The oddest residue at this site was a lone arginine, a single positive charge in a patch otherwise rich in aspartate. The target was a sulfurtransferase TusA family protein from Synechococcaceae, one of a family of small proteins that handle sulfur, and the binder was a nanobody. Every structure and outcome below was computed, so each verdict is a predicted change in binding and not a measured one.

Target: MNAAVPAASGGGDQTPEEAPEQIAIAACLDLVGTPCPLNFIRTRLALERIPDGAWLQVDLDPGEPLTMVSQGIAADGHGLRQAARNDGSVRLWIRRHGA

Starting nanobody: DVQLQESGGGLVQAGGSLRLSCAASGSLSDFWLTGWWRQAPGKEREFVARINSGGIIILADSVKGRFTISIDSAENTLALQMNRLKPEDTAVYYCFAKGDSKYWGQGTQVTVSS

In silico complex, binder last:
């Protein structure tokens, strides 16, 4: 998935208090439904394709998928923010090496 | 190249029921996620229900207790049973299936009269 997202995106499904103020999203990954560990493998591969300090947006299922990906991202030294979505999925913003 | 075709839409009185079906050209069990979205005139497409390959079901809050999603493996169809329909349920209902790629159906109109 080749997605470039402009900086300072406003509106949409983000909550105002948790919306990153100046996130320039370098890529987006839709992993809702994707089973473990493929969801984590794809997240790590997508992170390798963006510059250090850039943000990757990932949508995935709550529960074990969220736990596994979040733990692996933290172990790799990446920053993480998250918000719930109205379809029961969780949106992650992962900053490459920006823990 | 998976094709999805919805059926079962129509006009129904408030409080009534409809059952939507979605037939797929390939096996629905090969997808990681299948579900239903809807779009009312002048509004953005909104989530209704989804079921993943492990059988986990998520329903939008607005339809919980009224709608049921299921897969019939023998018929290879995804179904949405809609009970206690309200005028705000009026929309075009779209089936979708997701694996490595996403596939959408053409939509079926559901109209709920007051």
């Amino acid at each position: 998935m080749n997605a470039a997202v402009p900086a300072a995106s406003g509106g949409g499904d983000q909550t105002p208090e948790e919306a990153p103020e100046q996130i320039a999203i370098a890529a987006c990954l839709d992993l809702v439904g994707t089973p473990c560990p493929l969801n984590f493998i794809r997240t790590r591969l997508a992170l390798e394709r963006i510059p250090d300090g850039a943000w990757l947006q990932v949508d995935l299922d709550p529960g074990e998928p969220l736990t596994m990906v979040s733990q692996g991202i933290a172990a790799d030294g990446h920053g993480l923010r998250q918000a719930a979505r109205n379809d029961g999925s969780v949106r992650l913003w992962i900053r490459r090496h920006g823990a | 190249d998976v094709q999805l075709q919805e059926s079962g839409g129509g006009l129904v009185q408030a409080g009534g029921s409809l059952r939507l079906s979605c037939a797929a050209s390939g096996s629905l069990s090969d997808f990681w996620l299948t579900g239903w979205w809807r779009q009312a005139p002048g509004k953005e497409r909104e989530f209704v229900a989804r079921i993943n390959s492990g059988g986990i079901i998520i329903l939008a809050d607005s339809v919980k207790g009224r709608f049921t999603i299921s897969i019939d493996s023998a018929e290879n169809t995804l179904a949405l049973q809609m009970n206690r329909l309200k005028p705000e349920d009026t929309a075009v209902y779209y089936c979708f299936a997701k694996g490595d790629s996403k596939y959408w159906g053409q939509g079926t109109q559901v109209t709920v009269s007051s």

Numbering runs straight along each chain, not by an antibody scheme.

That arginine is the target's R42, on a helix with L38. Around it lay the loop residues V32, G33, T34 and P35, and the acids D30, D61 and D87. In the starting model, the binder's W32 and L33 (CDR1) covered the V32–P35 loop, with W32 also reaching L38. R50 (CDR2) paired with D61, K98 and K102 (CDR3) paired with D30, and D100 (CDR3) paired with R42. I58 (CDR2) sat against G88, and the framework residue F47 against D87.

Round 1: D100E

D100, in CDR3, held a salt bridge with the target's R42. The swap kept the negative charge and lengthened the side chain by one carbon. The new version was more likely to bind, by the model, and became the running best. E100 kept the salt bridge, and I58 in CDR2 picked up a contact with P62. The extra length may have let the acid meet R42 more comfortably, though the contacts alone don't prove it.

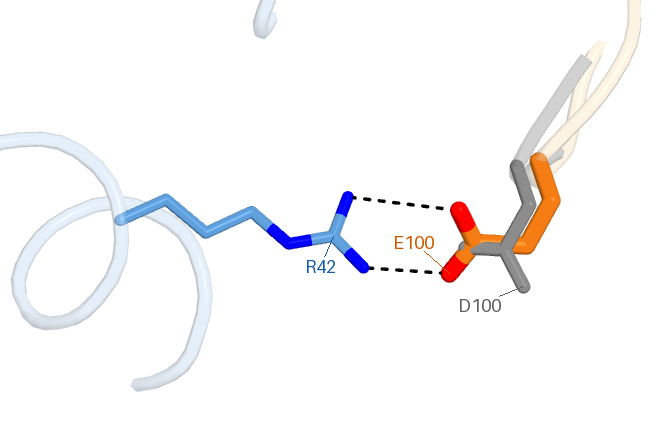
D100E beside the target's R42, with the old side chain in gray, the new one in orange and the target residue in blue. Each close-up shows one of several predicted models, with close polar atoms joined by dashes; the text counts only contacts that most of the models share.

Round 2: W32Y

W32, in CDR1, lay against G33, T34, P35 and L38 of the target. Tyrosine is still aromatic, but smaller, and it carries a hydroxyl. This one underperformed in silico by a wide margin, and the running best stayed put. The model gave no placement it could trust, so Y32's contacts are unknown. A likely reason is that the smaller ring covered less of this mostly nonpolar surface.

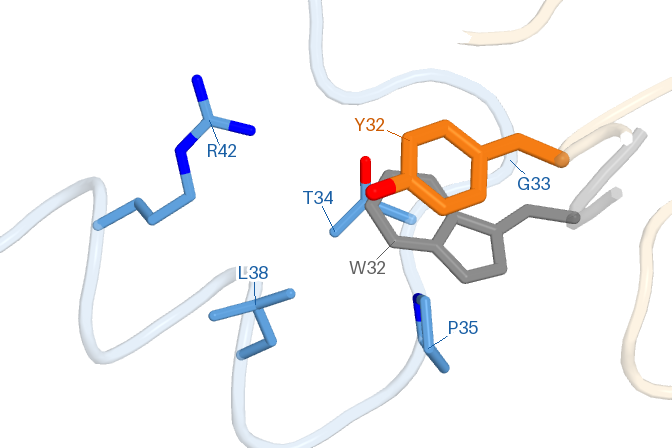
W32Y near the target's G33, T34, P35, L38 and R42.

Round 3: W32F/I58T

Two CDR2 and CDR1 positions changed together here. W32 covered the same G33–P35 stretch and L38, while I58 touched P62 and G88. Phenylalanine kept an aromatic ring without the hydroxyl; threonine traded a greasy side chain for a smaller, more polar one. By the model, the pair was far less likely to bind, and the running best was unchanged. No reliable pose came back. Both swaps removed nonpolar surface, which may be why, but the round can't say which one mattered more.

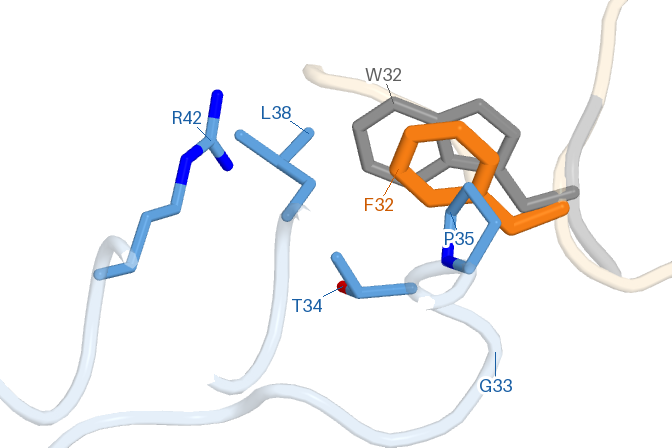
W32F laid onto the earlier design's pose, near the target's G33, T34, P35, L38 and R42.

Round 4: T34V

T34, also in CDR1, had no steady contact with the target. Valine is close to threonine in size but lacks the hydroxyl. The result was a tie in silico, and the running best was kept. V34 had no steady contact either, which fits a position that doesn't meet the target directly.

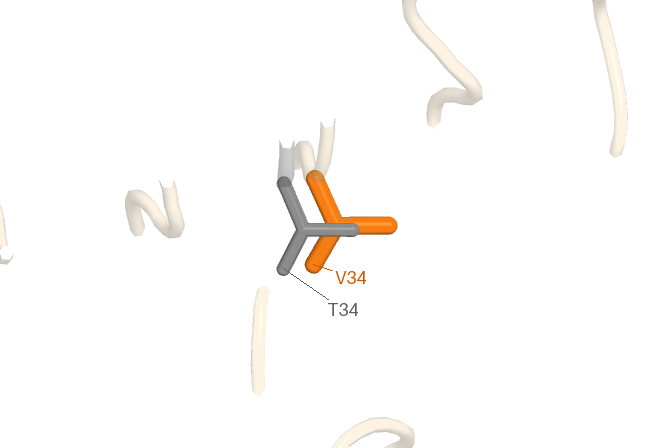
T34V, with no target residue close enough to be drawn.

Round 5: I56T

I56 sits in CDR2, but in the model it made no lasting contact with the target. The swap put a polar, smaller residue there. Predicted binding came out level with the running best, which stayed as it was. T56 made no steady contact of its own, so there was little at the interface for the change to disturb.

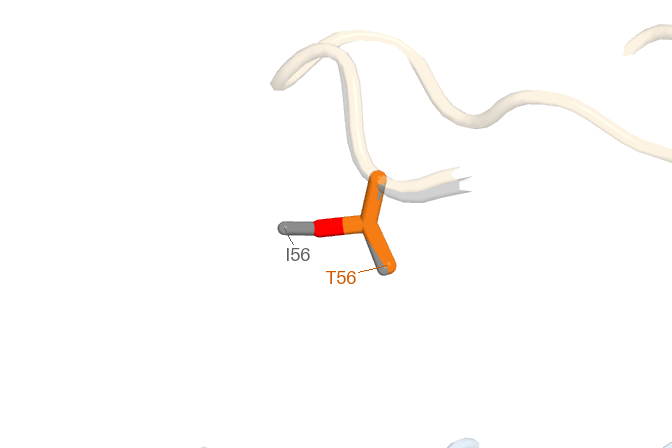
I56T, with the old binder laid onto the new pose and no target residue close enough to be drawn.

Round 6: K98M

K98, in CDR3, did two jobs: it formed a salt bridge with D30, and its side chain hydrogen-bonded to the backbone of D30 and V32. Methionine is similarly long and flexible, but uncharged. The swap underperformed in silico, and badly, so the running best remained. M98 had no dependable pose. Length without charge probably wasn't enough beside an aspartate.

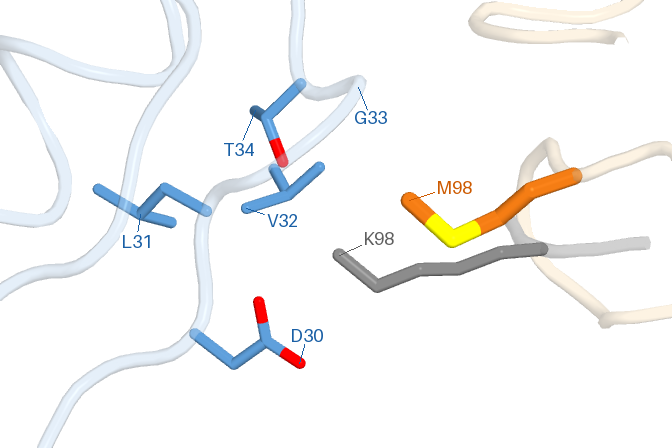
K98M near the target's D30, L31, V32, G33 and T34.

Round 7: W32P/R50P

Here prolines replaced two contact residues at once. W32 covered G33, T34, P35 and L38; R50, in CDR2, formed a salt bridge with D61 and a side-chain hydrogen bond to the backbone of D87. The double swap was much less likely to bind, by the model, and was not carried forward. Neither proline could be placed with confidence. Proline offers neither a large aromatic surface nor a charge, so both jobs were presumably lost, in shares this round can't separate.

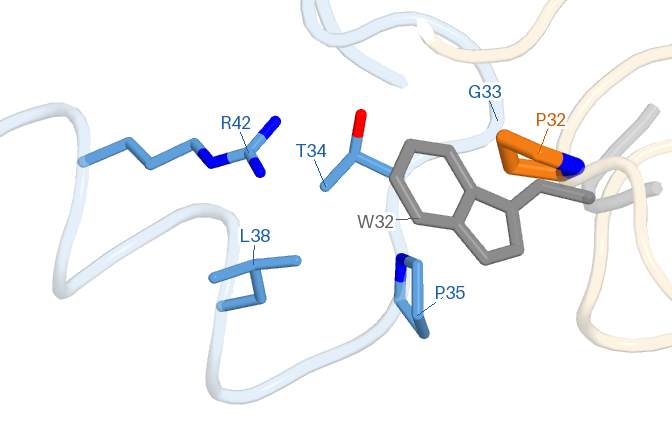
W32P laid onto the earlier design's pose, near the target's G33, T34, P35, L38 and R42.

Round 8: K98H

Back at K98, with its salt bridge to D30 and its hydrogen bonds to the backbone of D30 and V32. Histidine can hydrogen-bond, but it is shorter and mostly neutral at ordinary pH. In silico it fell far short of the running best, which stood. The new side chain's position was too uncertain to read. The weaker positive charge is the simplest explanation.

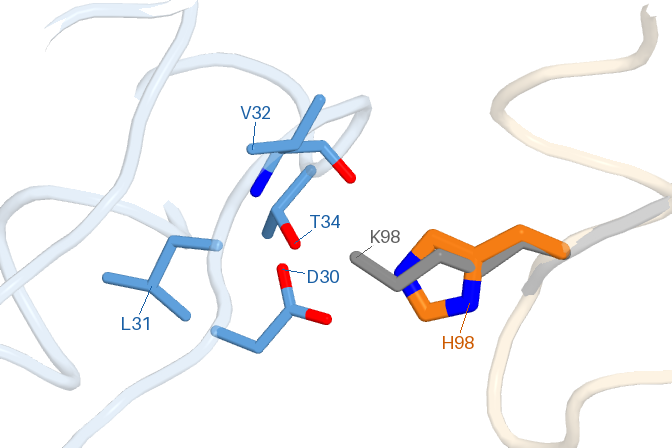
K98H laid onto the earlier design's pose, near the target's D30, L31, V32 and T34.

Round 9: L33V

L33, in CDR1, rested against the target's V32 and G33. Valine is just as nonpolar, but one carbon shorter. The variant was less likely to bind, by the model: a clear step down, though not a collapse, and the running best held. V33 still touched G33 but no longer V32, while K98 gained a packing contact with D30. The shorter side chain probably gave up useful nonpolar contact with V32.

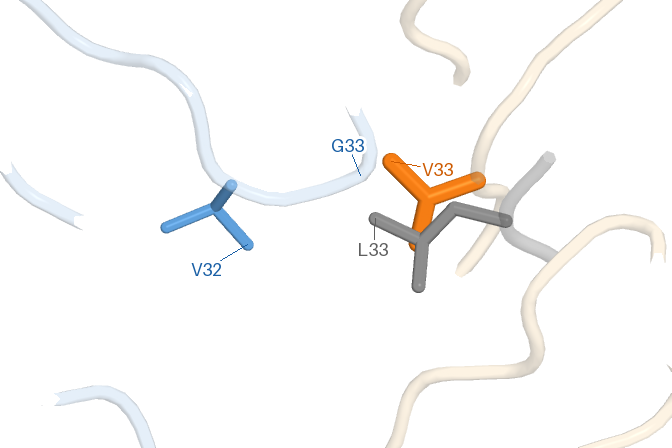
L33V near the target's V32 and G33.

Round 10: K98Y

K98 again, still paired with D30 and hydrogen-bonded to the backbone of D30 and V32. Tyrosine brought a big aromatic ring with a hydroxyl, but no positive charge. It underperformed heavily in silico, leaving the running best in place. There was no trustworthy pose for Y98. A polar group alone evidently didn't make up for the missing charge, if that reading is correct.

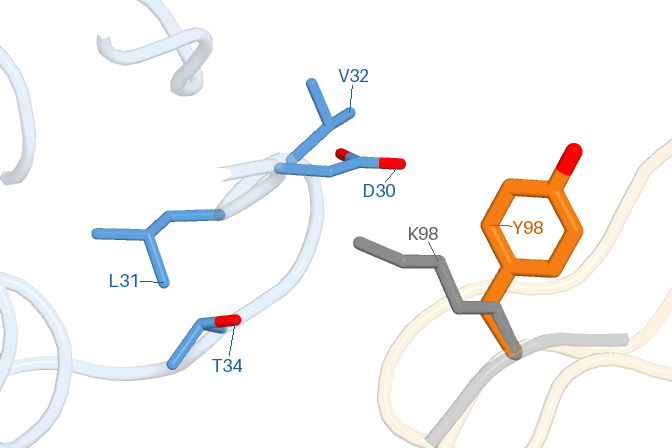
K98Y laid onto the earlier design's pose, near the target's D30, L31, V32 and T34.

Round 11: R50A

This round changed R50 by itself. The arginine bridged to D61 and hydrogen-bonded to the backbone of D87; alanine trimmed nearly all of that side chain away. By the model, binding became far less likely, and the running best was retained. A50 couldn't be placed reliably. Alanine has no charge to offer D61, which is the likeliest cause.

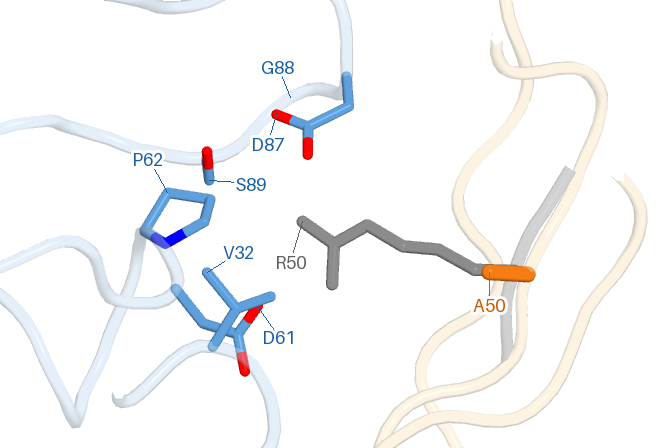
R50A laid onto the earlier design's pose, near the target's V32, D61, P62, D87, G88 and S89.

Round 12: K98F

The same lysine, with the same D30 salt bridge and backbone hydrogen bonds to D30 and V32, was swapped for a purely nonpolar ring. Phenylalanine trailed the running best by a large margin in silico and was dropped. Its pose was too unsure to interpret. As with the other K98 swaps, the loss of a full positive charge facing D30 fits the result.

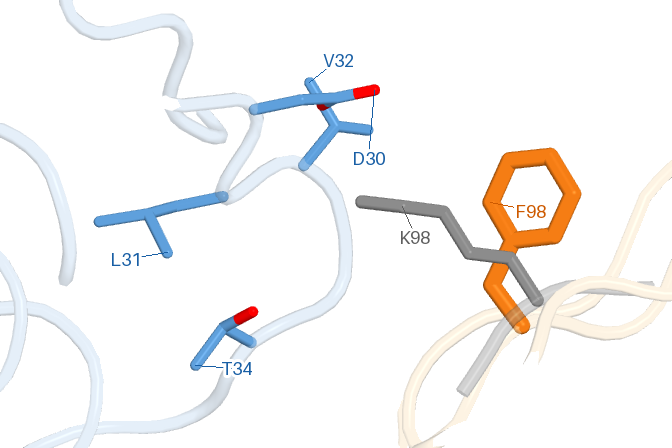
K98F near the target's D30, L31, V32 and T34.

Round 13: N52I

N52, in CDR2, only grazed the target's D61. Isoleucine exchanged a polar amide for a bulkier nonpolar side chain. The swap outperformed in silico and became the running best. I52 now lay firmly against D61. R50 also gained contact with V32 and a side-chain hydrogen bond to the backbone of G88, while W32 lost G33 and K98 lost its hydrogen bond to the backbone of D30. The added bulk may have filled space beside D61, but with contacts both won and lost, that is tentative.

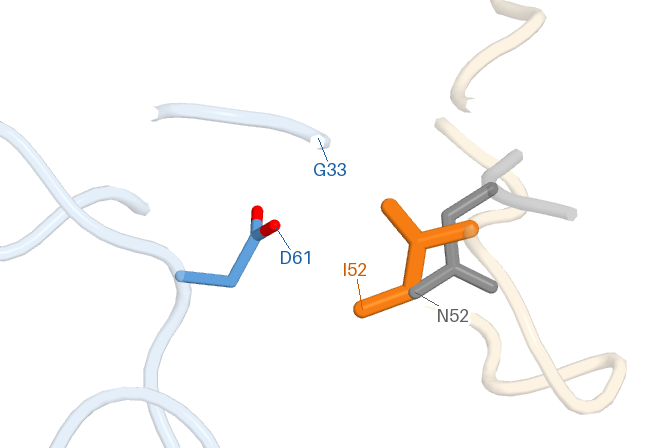
N52I near the target's G33 and D61.

Round 14: W32Y

This swap was repeated on the new running best, where W32 lay against T34, P35 and L38. Again it was far less likely to bind, by the model, and the running best survived. This time there was a pose to read, and Y32 touched G33, T34, P35 and L38. The contact list therefore doesn't explain the drop. Tyrosine's smaller aromatic surface remains a plausible reason, no more.

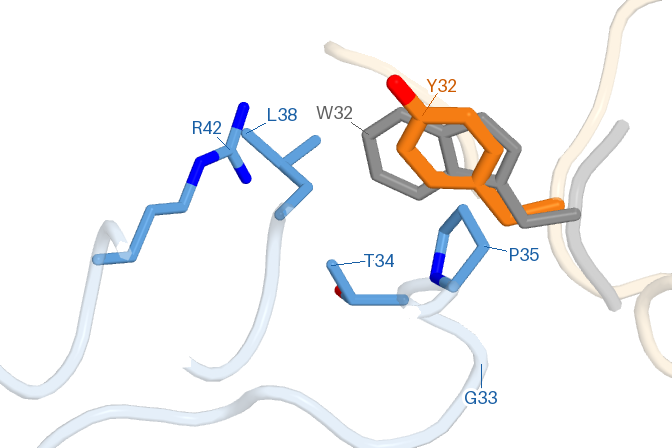
W32Y near the target's G33, T34, P35, L38 and R42.

Round 15: L33E

L33 still sat against V32 and G33. Glutamate put a negative charge in that nonpolar spot. The variant did far worse in silico, so the running best didn't change. E33 made only glancing contact with V32 and G33. W32 regained G33, but R50 lost both its contact with V32 and its hydrogen bond to the backbone of G88. A charged side chain was probably a poor match for V32.

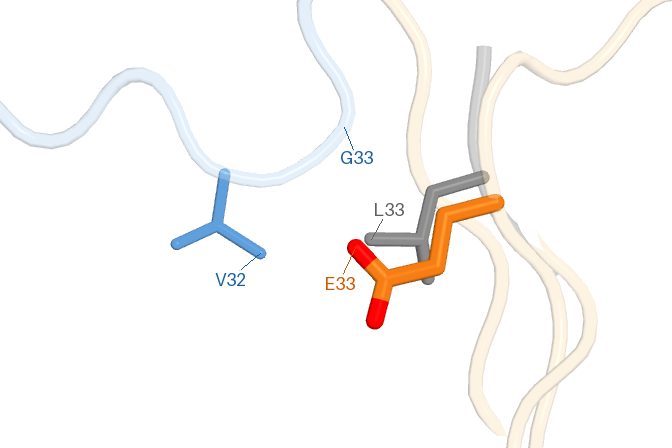
L33E near the target's V32 and G33.

Round 16: R50E

By now R50 touched V32, bridged to D61 and hydrogen-bonded to the backbone of D87 and G88. Glutamate reversed its charge. The model rated the variant far less likely to bind, and the running best stayed. E50 had no pose worth trusting. Two negative charges, E50 and D61, would be expected to repel each other.

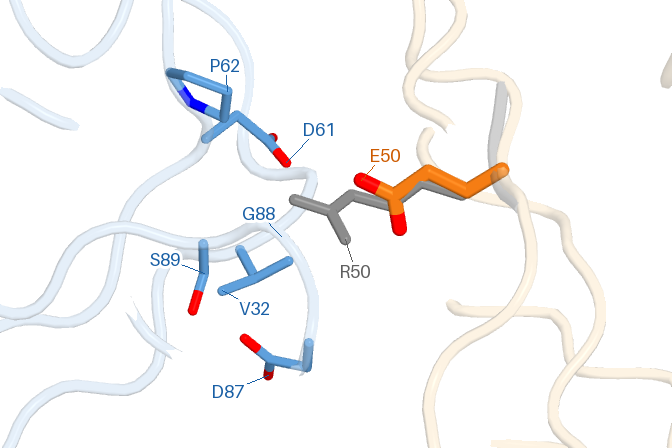
R50E laid onto the earlier design's pose, near the target's V32, D61, P62, D87, G88 and S89.

Round 17: T34V/G99D

T34 in CDR1 and G99 in CDR3 had no steady contact with the target. Valine removed a hydroxyl; aspartate gave the glycine position a side chain and a negative charge. Together they outperformed the running best in silico and replaced it. Neither V34 nor D99 made a steady contact, so the interface doesn't explain the gain. T34V had been neutral alone in an earlier background, but G99D was never isolated, so the credit stays open.

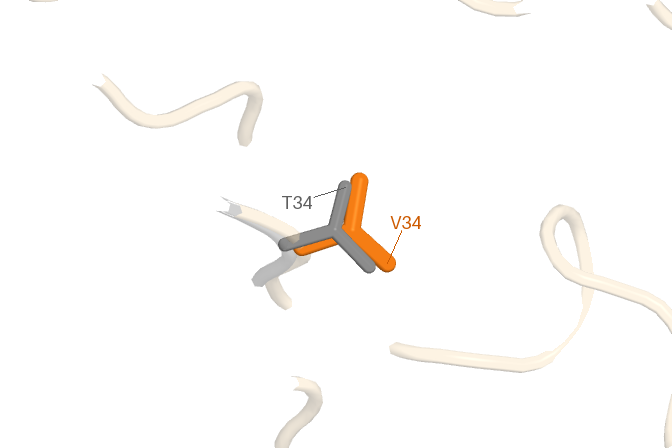
T34V from the T34V/G99D round, with no target residue close enough to be drawn.

The final design

The last running best was the best overall, carrying T34V, N52I, G99D and D100E. By the model, it was far more likely to bind than the starting design, though confidence in its predicted interface was only moderate.

Final nanobody: DVQLQESGGGLVQAGGSLRLSCAASGSLSDFWLVGWWRQAPGKEREFVARIISGGIIILADSVKGRFTISIDSAENTLALQMNRLKPEDTAVYYCFAKDESKYWGQGTQVTVSS

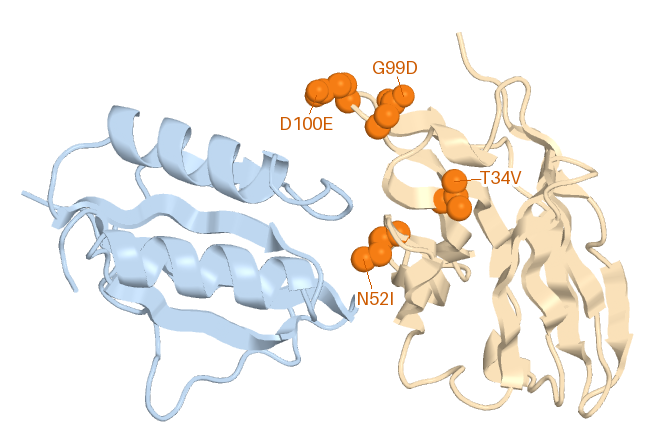
The whole final complex, with the target in pale blue, the binder in pale orange and the side chains that differ from the start as orange spheres.

What this target wants from a binder

The predictions favored matching the target's charges first. K98 faced D30, and no replacement tried there, whether nonpolar, aromatic or histidine, came close. R50 faced D61, and both alanine and glutamate alone were heavily penalized. Keep a full positive charge at each. At position 100, facing R42, the predictions favored an acid, with glutamate ahead of aspartate; nothing uncharged was tested.

Next came nonpolar cover for the V32–P35 loop and L38. Position 32 favored tryptophan: tyrosine failed twice, while phenylalanine and proline failed only alongside other swaps. Position 33 favored leucine, with valine worse and glutamate much worse. At position 52, beside D61, isoleucine beat asparagine. I58 touched D61 and P62 in the final model, but its own value was never isolated.

Positions 34 and 56 tolerated single swaps, and G99D remains promising but unproven by itself. F47 and K102 contacted the target but were never varied. What to avoid, on these predictions, is losing the positive charge at 50 or 98, shrinking W32, or placing an acid at 33 or 50.